Fitting a minibinder to an ester cyclase

The surface this minibinder covers on its target, an ester cyclase, is built mostly from helices and loops. It mixes hydrophobic side chains with charged ones and includes the chain's C-terminal tail. All structures and binding effects here are computed; none are measured.

Target sequence: MTGSAQTAPSATTTTDAAQARALWAKWNALWNGEIDLSRADEVIADRFTVHGTSLAGRMKTAAIDEIRDRDGLVSWIARTRAALEELHFTDEPGPIVEGDLVAGRYRATAVHRGGTPGATAPIGTPTEHVGMNILRIEDGRFTEYWTVADTLGLLTQLGLITS

Starting binder, 91 residues: GKKKKVTVDLPVPLPEGDEKKPATIKVELELPDDFEDLKYKEVEQDGNRLKVKFGDVILVVQLPNPNPTKEEVKKAVEESIKAFKEIAGLF

Structure prediction before any mutation:
């Protein structure tokens, strides 16, 4: 009985989706500080491209477009977590897997503890924003990242801008 | 990409004796080489806050006091711009 069920090659397709979900969970863990950034090579390929959402239409070139490798992204994660203390991302919903792409909507919470020194929000002010991430998988690691976030809402909550 | 240094001139009312008189405070920024030059429309002080309008966005700068020195204003503006860039993902 054991030989006939185990020879079907269709399990490869199912394994790819499970691998995508596992990789997505590690991505979230890196951003949430649950996995040390020194382990980023388990998740992020050496060459890595980001398609960001700087205040689009206000800038010709976003600084995030300068991220070209794993080290660049790791630095960006570290700086983001330093600026937004107690940062925590929760999927709402996600992930959604289609072929080599994994996508999800997130809600992120943080508390201003002075990590953004120019912010006029009082210390202890909670912040909350939402965004979307799309990631491409190649050879078991993420190689390409599209992201959009409610950055104006976040800047407003920190008291850096007004209308 | 390449980066350039851009100077933004801010006309800020600074103390001179018993009055406040406009003075230009130069703030140097490091921006991508192809970044469009920033234009400002106005600078307004409201108590301990300086409001700097760049197009449709108003940057809010926390001042250490309502009668800051030139260096205090420069530091506060630079700090606010750094925070804005870090949150906006501009670097």

Each mutant is made from, and compared with, the best binder so far, called the working design. Changes are always in the binder, and their partners are marked as the target's.

Q: Do Arg49Glu, Glu79Phe and Leu90Val together compromise predicted binding?

A: Yes, severely, so the starting design stays. Originally, Glu79 on the binder's helix rests against target Pro117 and Gly118, Arg49 grazes target Thr120, and Leu90 has no consistent partner. The mutant cannot be placed reliably, so contacts cannot tell us which change is responsible.

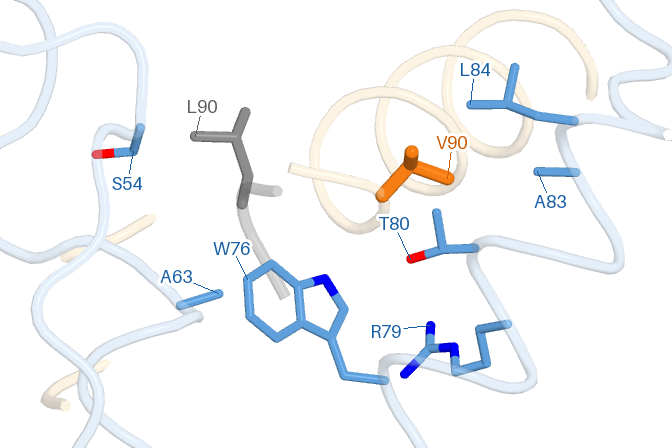
Leu90Val, overlaid on the earlier pose near target Trp76, Arg79 and Thr80, with the old side chain gray, the new one orange and target residues blue. In every panel, a dashed line is a polar contact in that particular model; the text goes by what most predictions agree on, which may be fewer bonds.

Q: Would the Phe35Tyr, Glu36Asp and Phe84Val mutant be expected to bind less well?

A: No, about as well, and it is not kept. Loop residue 35 shifts from target Met59 to Arg58, while residue 36 stays unengaged. On the helix, Val84 keeps target Leu155 and trades target Leu55 and Ile161 for Met59 and Leu160, perhaps an even hydrophobic exchange.

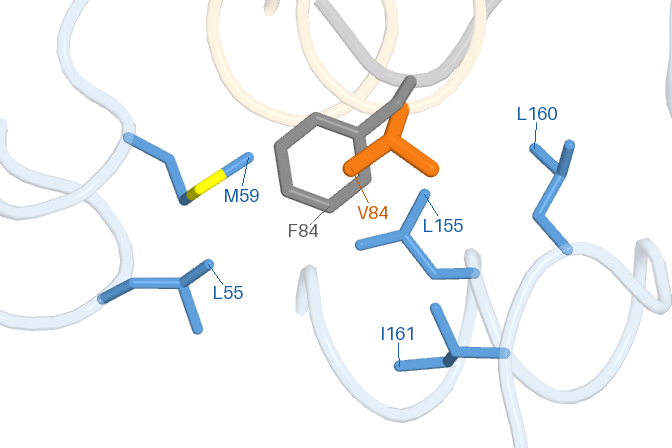
Phe84Val among target Leu55, Met59, Leu155, Leu160 and Ile161.

Q: Is the predicted effect of Val57Leu on affinity positive, negative or null?

A: Positive, and the change is kept. This strand residue moves from target Ile161 to Arg58, possibly through leucine's longer reach. Elsewhere, binder Ala88 picks up target Leu55, and binder Phe35 loses target Met59.

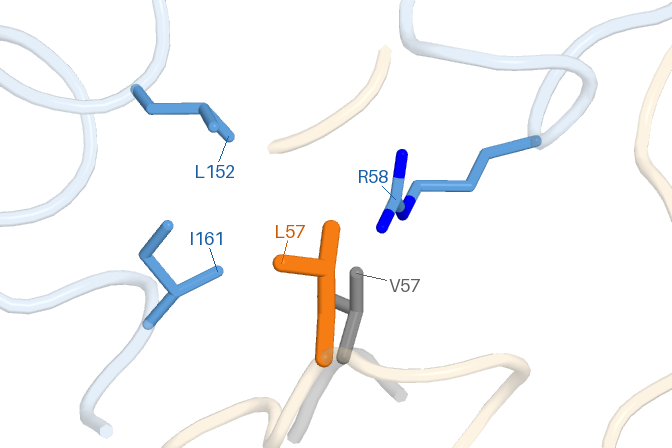
Val57Leu with target Arg58, Leu152 and Ile161.

Q: Which is predicted to bind more strongly, the working design or a mutant with Asp56His, Ser80Gln, Glu86Gln and Gly89Val?

A: The working design. The mutant loses the salt bridges from Asp56 to target Arg58 and from Glu86 to target Arg79. Gln80 adds a hydrogen bond to the backbone of target Gly118 and Val89 meets target Ala62, but binder Ile87 loses target Leu154 and Leu158. The losses may outweigh the gains.

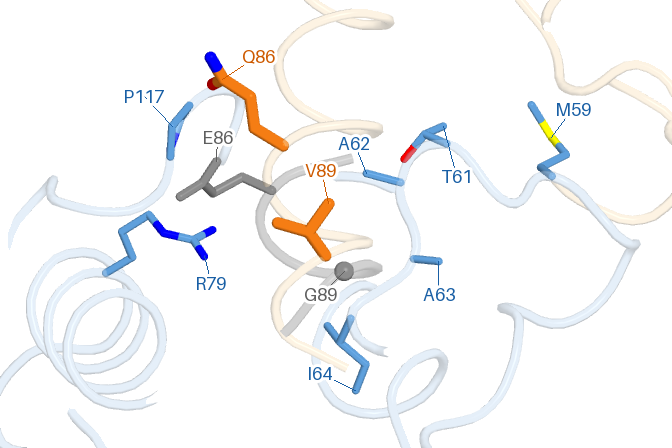
Gly89Val and Glu86Gln near target Ala62, Arg79 and Pro117.

Q: Do Ala83Gly, Ala88Ile and Gly89Glu weaken modelled binding?

A: No, they strengthen it, and all three helix changes carry forward. Residue 83 gives up target Leu160 for a backbone hydrogen bond with target Pro117, perhaps because glycine allows a closer approach. Ile88 keeps target Leu55, and Glu89 settles against target Ala63. Binder Pro32 and Asp34 also gain target Met59, although binder Glu86 loses its salt bridge.

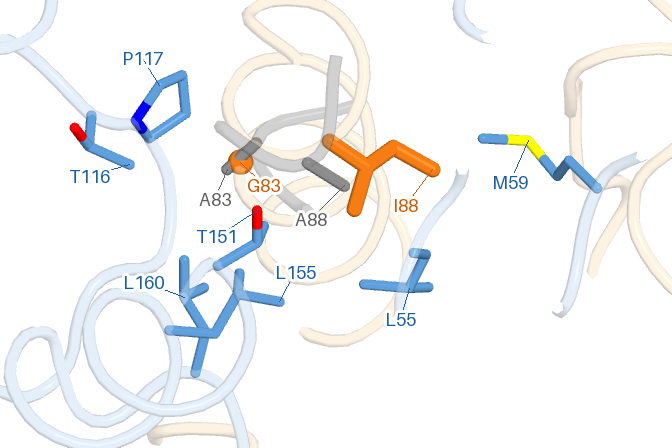
Ala88Ile and Ala83Gly with target Leu55, Pro117 and Leu160.

Q: Would a mutant with Gly1Lys, Ile58His, Leu59Trp and Val60Ile be predicted to bind less well?

A: Yes, less well, so it is dropped. Strand residues 58 and 60 retain their backbone hydrogen bonds to target Thr162 and Leu160, but Ile60 loses target Ile161. Bulky Trp59 only brushes the target, and Lys1 finds no partner. Binder Pro32 and Asp34 also leave target Met59. No single cause stands out.

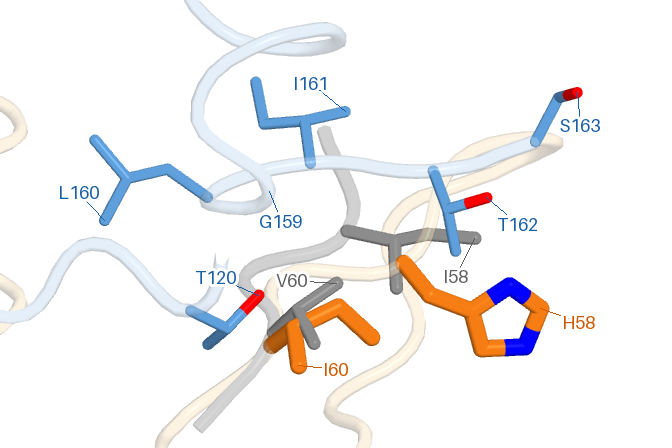
Val60Ile and Ile58His beside target Leu160, Ile161 and Thr162.

Q: Is the computed effect of Asp34His, Phe35Tyr, Ile87Leu and Phe91Ile on affinity positive, negative or null?

A: Negative, and none is kept. Leu87 loses target Leu158 and Ile91 loses target Ala149, both touching target Leu84 instead. His34 moves its hydrogen bonds from the backbone of target Lys60 and Thr61 to that of Arg58 and Met59, while Tyr35 keeps target Met59. Positions 87 and 91 remain hydrophobic, so shape may matter there, though the loop changes could also be responsible.

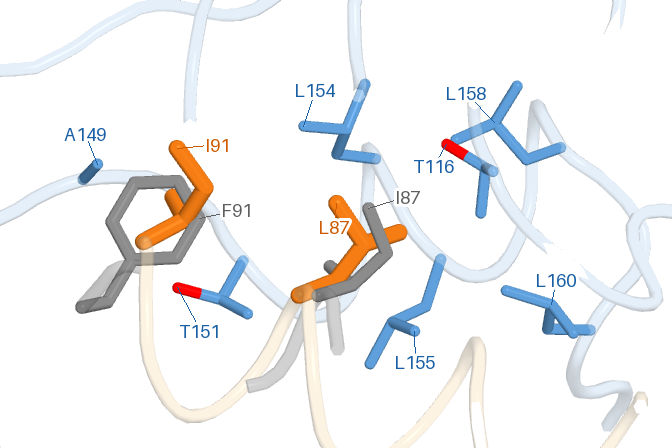
Phe91Ile and Ile87Leu with target Ala149, Leu154 and Leu158.

Q: Between a Pro13Leu, Tyr40Phe mutant and the working design, which has the stronger predicted binding?

A: The mutant appears stronger and becomes the working design. Neither position holds the target before or after. Binder Glu36 gains a backbone hydrogen bond with target Arg58, but the contacts do not explain how the changes help.

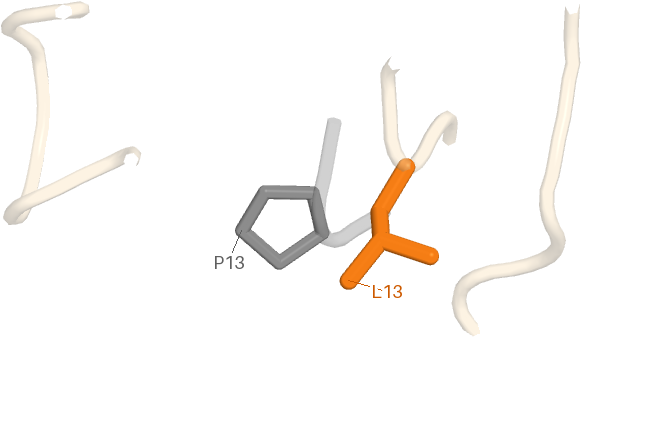
Pro13Leu, with no target residue close enough to draw.

Q: Do Ile58Thr and Gln62Lys compromise predicted binding?

A: No, it is essentially intact, and the working design stays. Thr58 preserves the backbone hydrogen bond and packing with target Thr162. Further along the strand, Lys62 only skims target Thr120, as glutamine does.

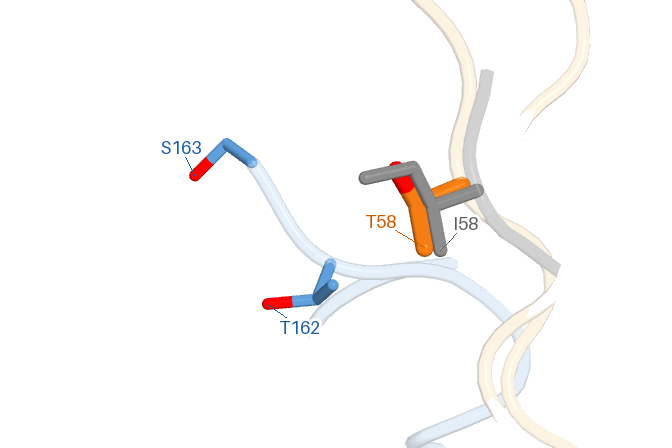
Ile58Thr beside target Thr162 and Ser163.

Q: Would the Val60Ile, Ser80Thr mutant be expected to bind less well?

A: No, about as well, and it is set aside. Ile60 keeps valine's partners in the target's tail and adds target Gly159, while residue 80 stays peripheral. Binder Asp34 loses contacts with target Met59 and Lys60 at no evident cost. This suggests Val60Ile alone does not account for the earlier setback that includes it.

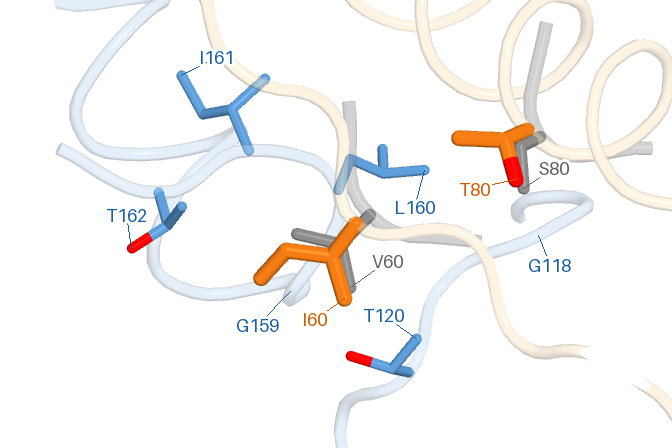
Val60Ile and Ser80Thr near target Gly118, Gly159 and Leu160.

Q: Is the predicted effect of Asp34Glu, Ile87Tyr, Leu90Met and Phe91Met positive, negative or null?

A: Strongly negative, so all are dropped. Phe91 lies against target His129, Ala149, Thr151 and Leu154 and forms a backbone hydrogen bond with target Thr53; Met91 loses all of this. Met90 slips from target Arg79 and Thr80 toward Ile64, and Glu34 loses aspartate's hydrogen bonds. Tyr87 keeps its neighbours and hydrogen bonds to target Thr116. Dislodging the binder's C-terminal end is a plausible cause.

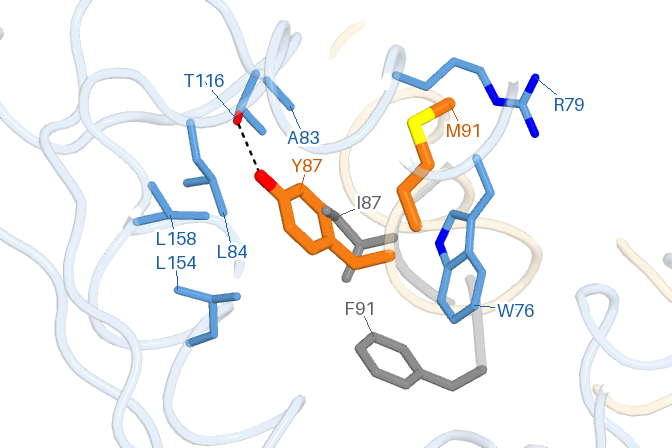
Phe91Met and Ile87Tyr near target Trp76, Thr116 and Leu154, with the old binder overlaid on the new pose.

Q: Which binds more strongly in the prediction, an Asp56Ser, Ile87Lys mutant or the working design?

A: The working design, by a wide margin. Ser56 loses the salt bridge to target Arg58. Lys87 hydrogen bonds to target Thr116 but brings a charge among target Leu84, Leu155 and Leu158, where isoleucine is probably more at home. Either change, or both, could be costly.

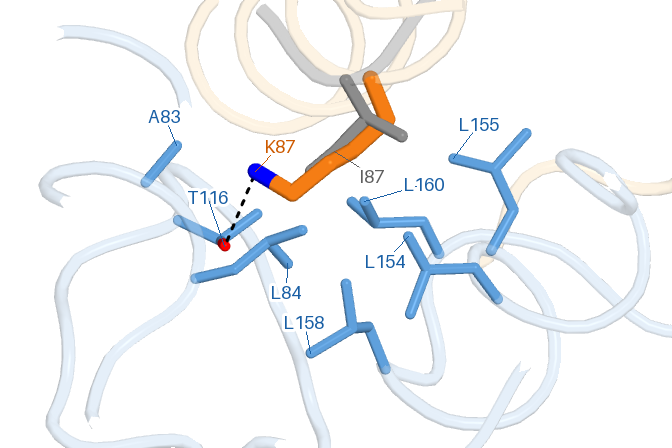
Ile87Lys among target Leu84, Thr116, Leu155 and Leu158.

Q: Does Leu90Lys compromise modelled binding?

A: Yes, and leucine stays. Leu90 nestles against target Arg79 and Thr80. Lysine keeps these neighbours but puts its positive charge near the arginine's, which likely causes repulsion. Next door, binder Phe91 loses its backbone hydrogen bond with target Thr53.

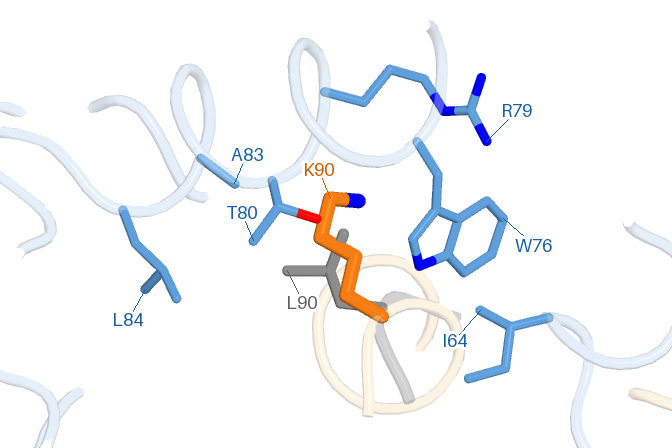
Leu90Lys with target Trp76, Arg79 and Thr80.

Q: Would Ile58Thr alone be predicted to weaken binding?

A: No, it comes out about the same, and isoleucine is retained. Both residues lie against target Thr162 and pair with its backbone, a bond that needs no particular side chain, which may explain the tolerance.

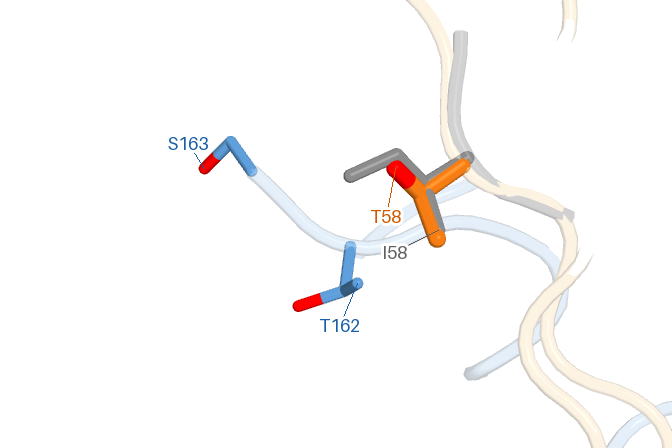
Ile58Thr with target Thr162 and Ser163.

Q: Is the computed effect of Glu36Lys, Glu44Gln, Gln62Lys and Pro66Ala on affinity positive, negative or null?

A: Positive, and all four are kept. Residue 62 goes from grazing target Thr120 to hydrogen bonding with the backbone of target Ala119. Residue 36 loses its backbone bond with target Arg58, and residues 44 and 66 stay off the interface. The new bond may help, but Gln62Lys brings no gain when paired with Ile58Thr, so credit belongs to the group.

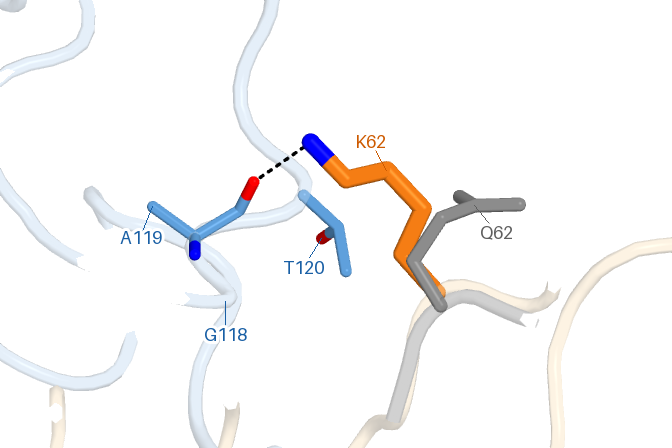
Gln62Lys near target Gly118, Ala119 and Thr120.

This last mutant is the best overall, predicted to bind far better than the start. It carries Pro13Leu, Glu36Lys, Tyr40Phe, Glu44Gln, Val57Leu, Gln62Lys, Pro66Ala, Ala83Gly, Ala88Ile and Gly89Glu.

Final sequence: GKKKKVTVDLPVLLPEGDEKKPATIKVELELPDDFKDLKFKEVQQDGNRLKVKFGDLILVVKLPNANPTKEEVKKAVEESIKGFKEIIELF

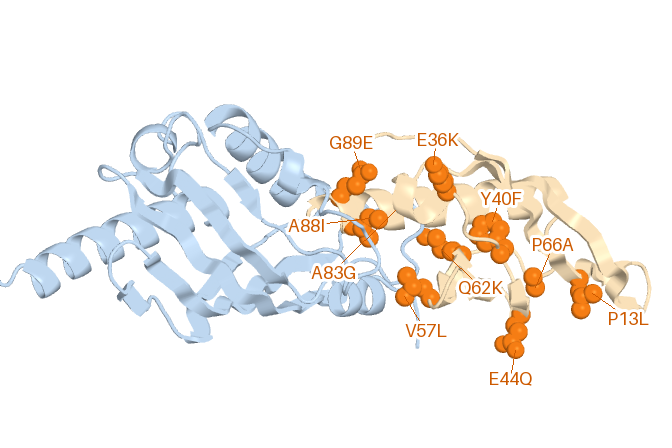
The final complex, with the target pale blue, the binder pale orange and side chains that differ from the start as orange spheres.

For this target, the predictions favor a binder whose helix ends in well-fitted hydrophobic side chains: Ile87 against target Leu154, Leu155 and Leu158, Leu90 against target Arg79 and Thr80, and aromatic Phe91 against target His129 and Ala149. Binder Gly83, Ile88 and Glu89 help as a set.

They also favor a strand that pairs with the target's tail through the backbone at binder positions 58 and 60, where similarly branched side chains are tolerated. Just before these, binder Leu57 and acidic Asp56 engage target Arg58, while the binder's loop at 32 to 35 covers target Met59.

The clearest thing to avoid is a positive charge at binder position 90. Every mutant that replaces Asp56, Ile87 or Phe91 is also predicted to bind worse, although those changes always come with others. The safer choice is to keep the salt bridge, keep charge out of the target's leucine patch and preserve the terminal aromatic ring.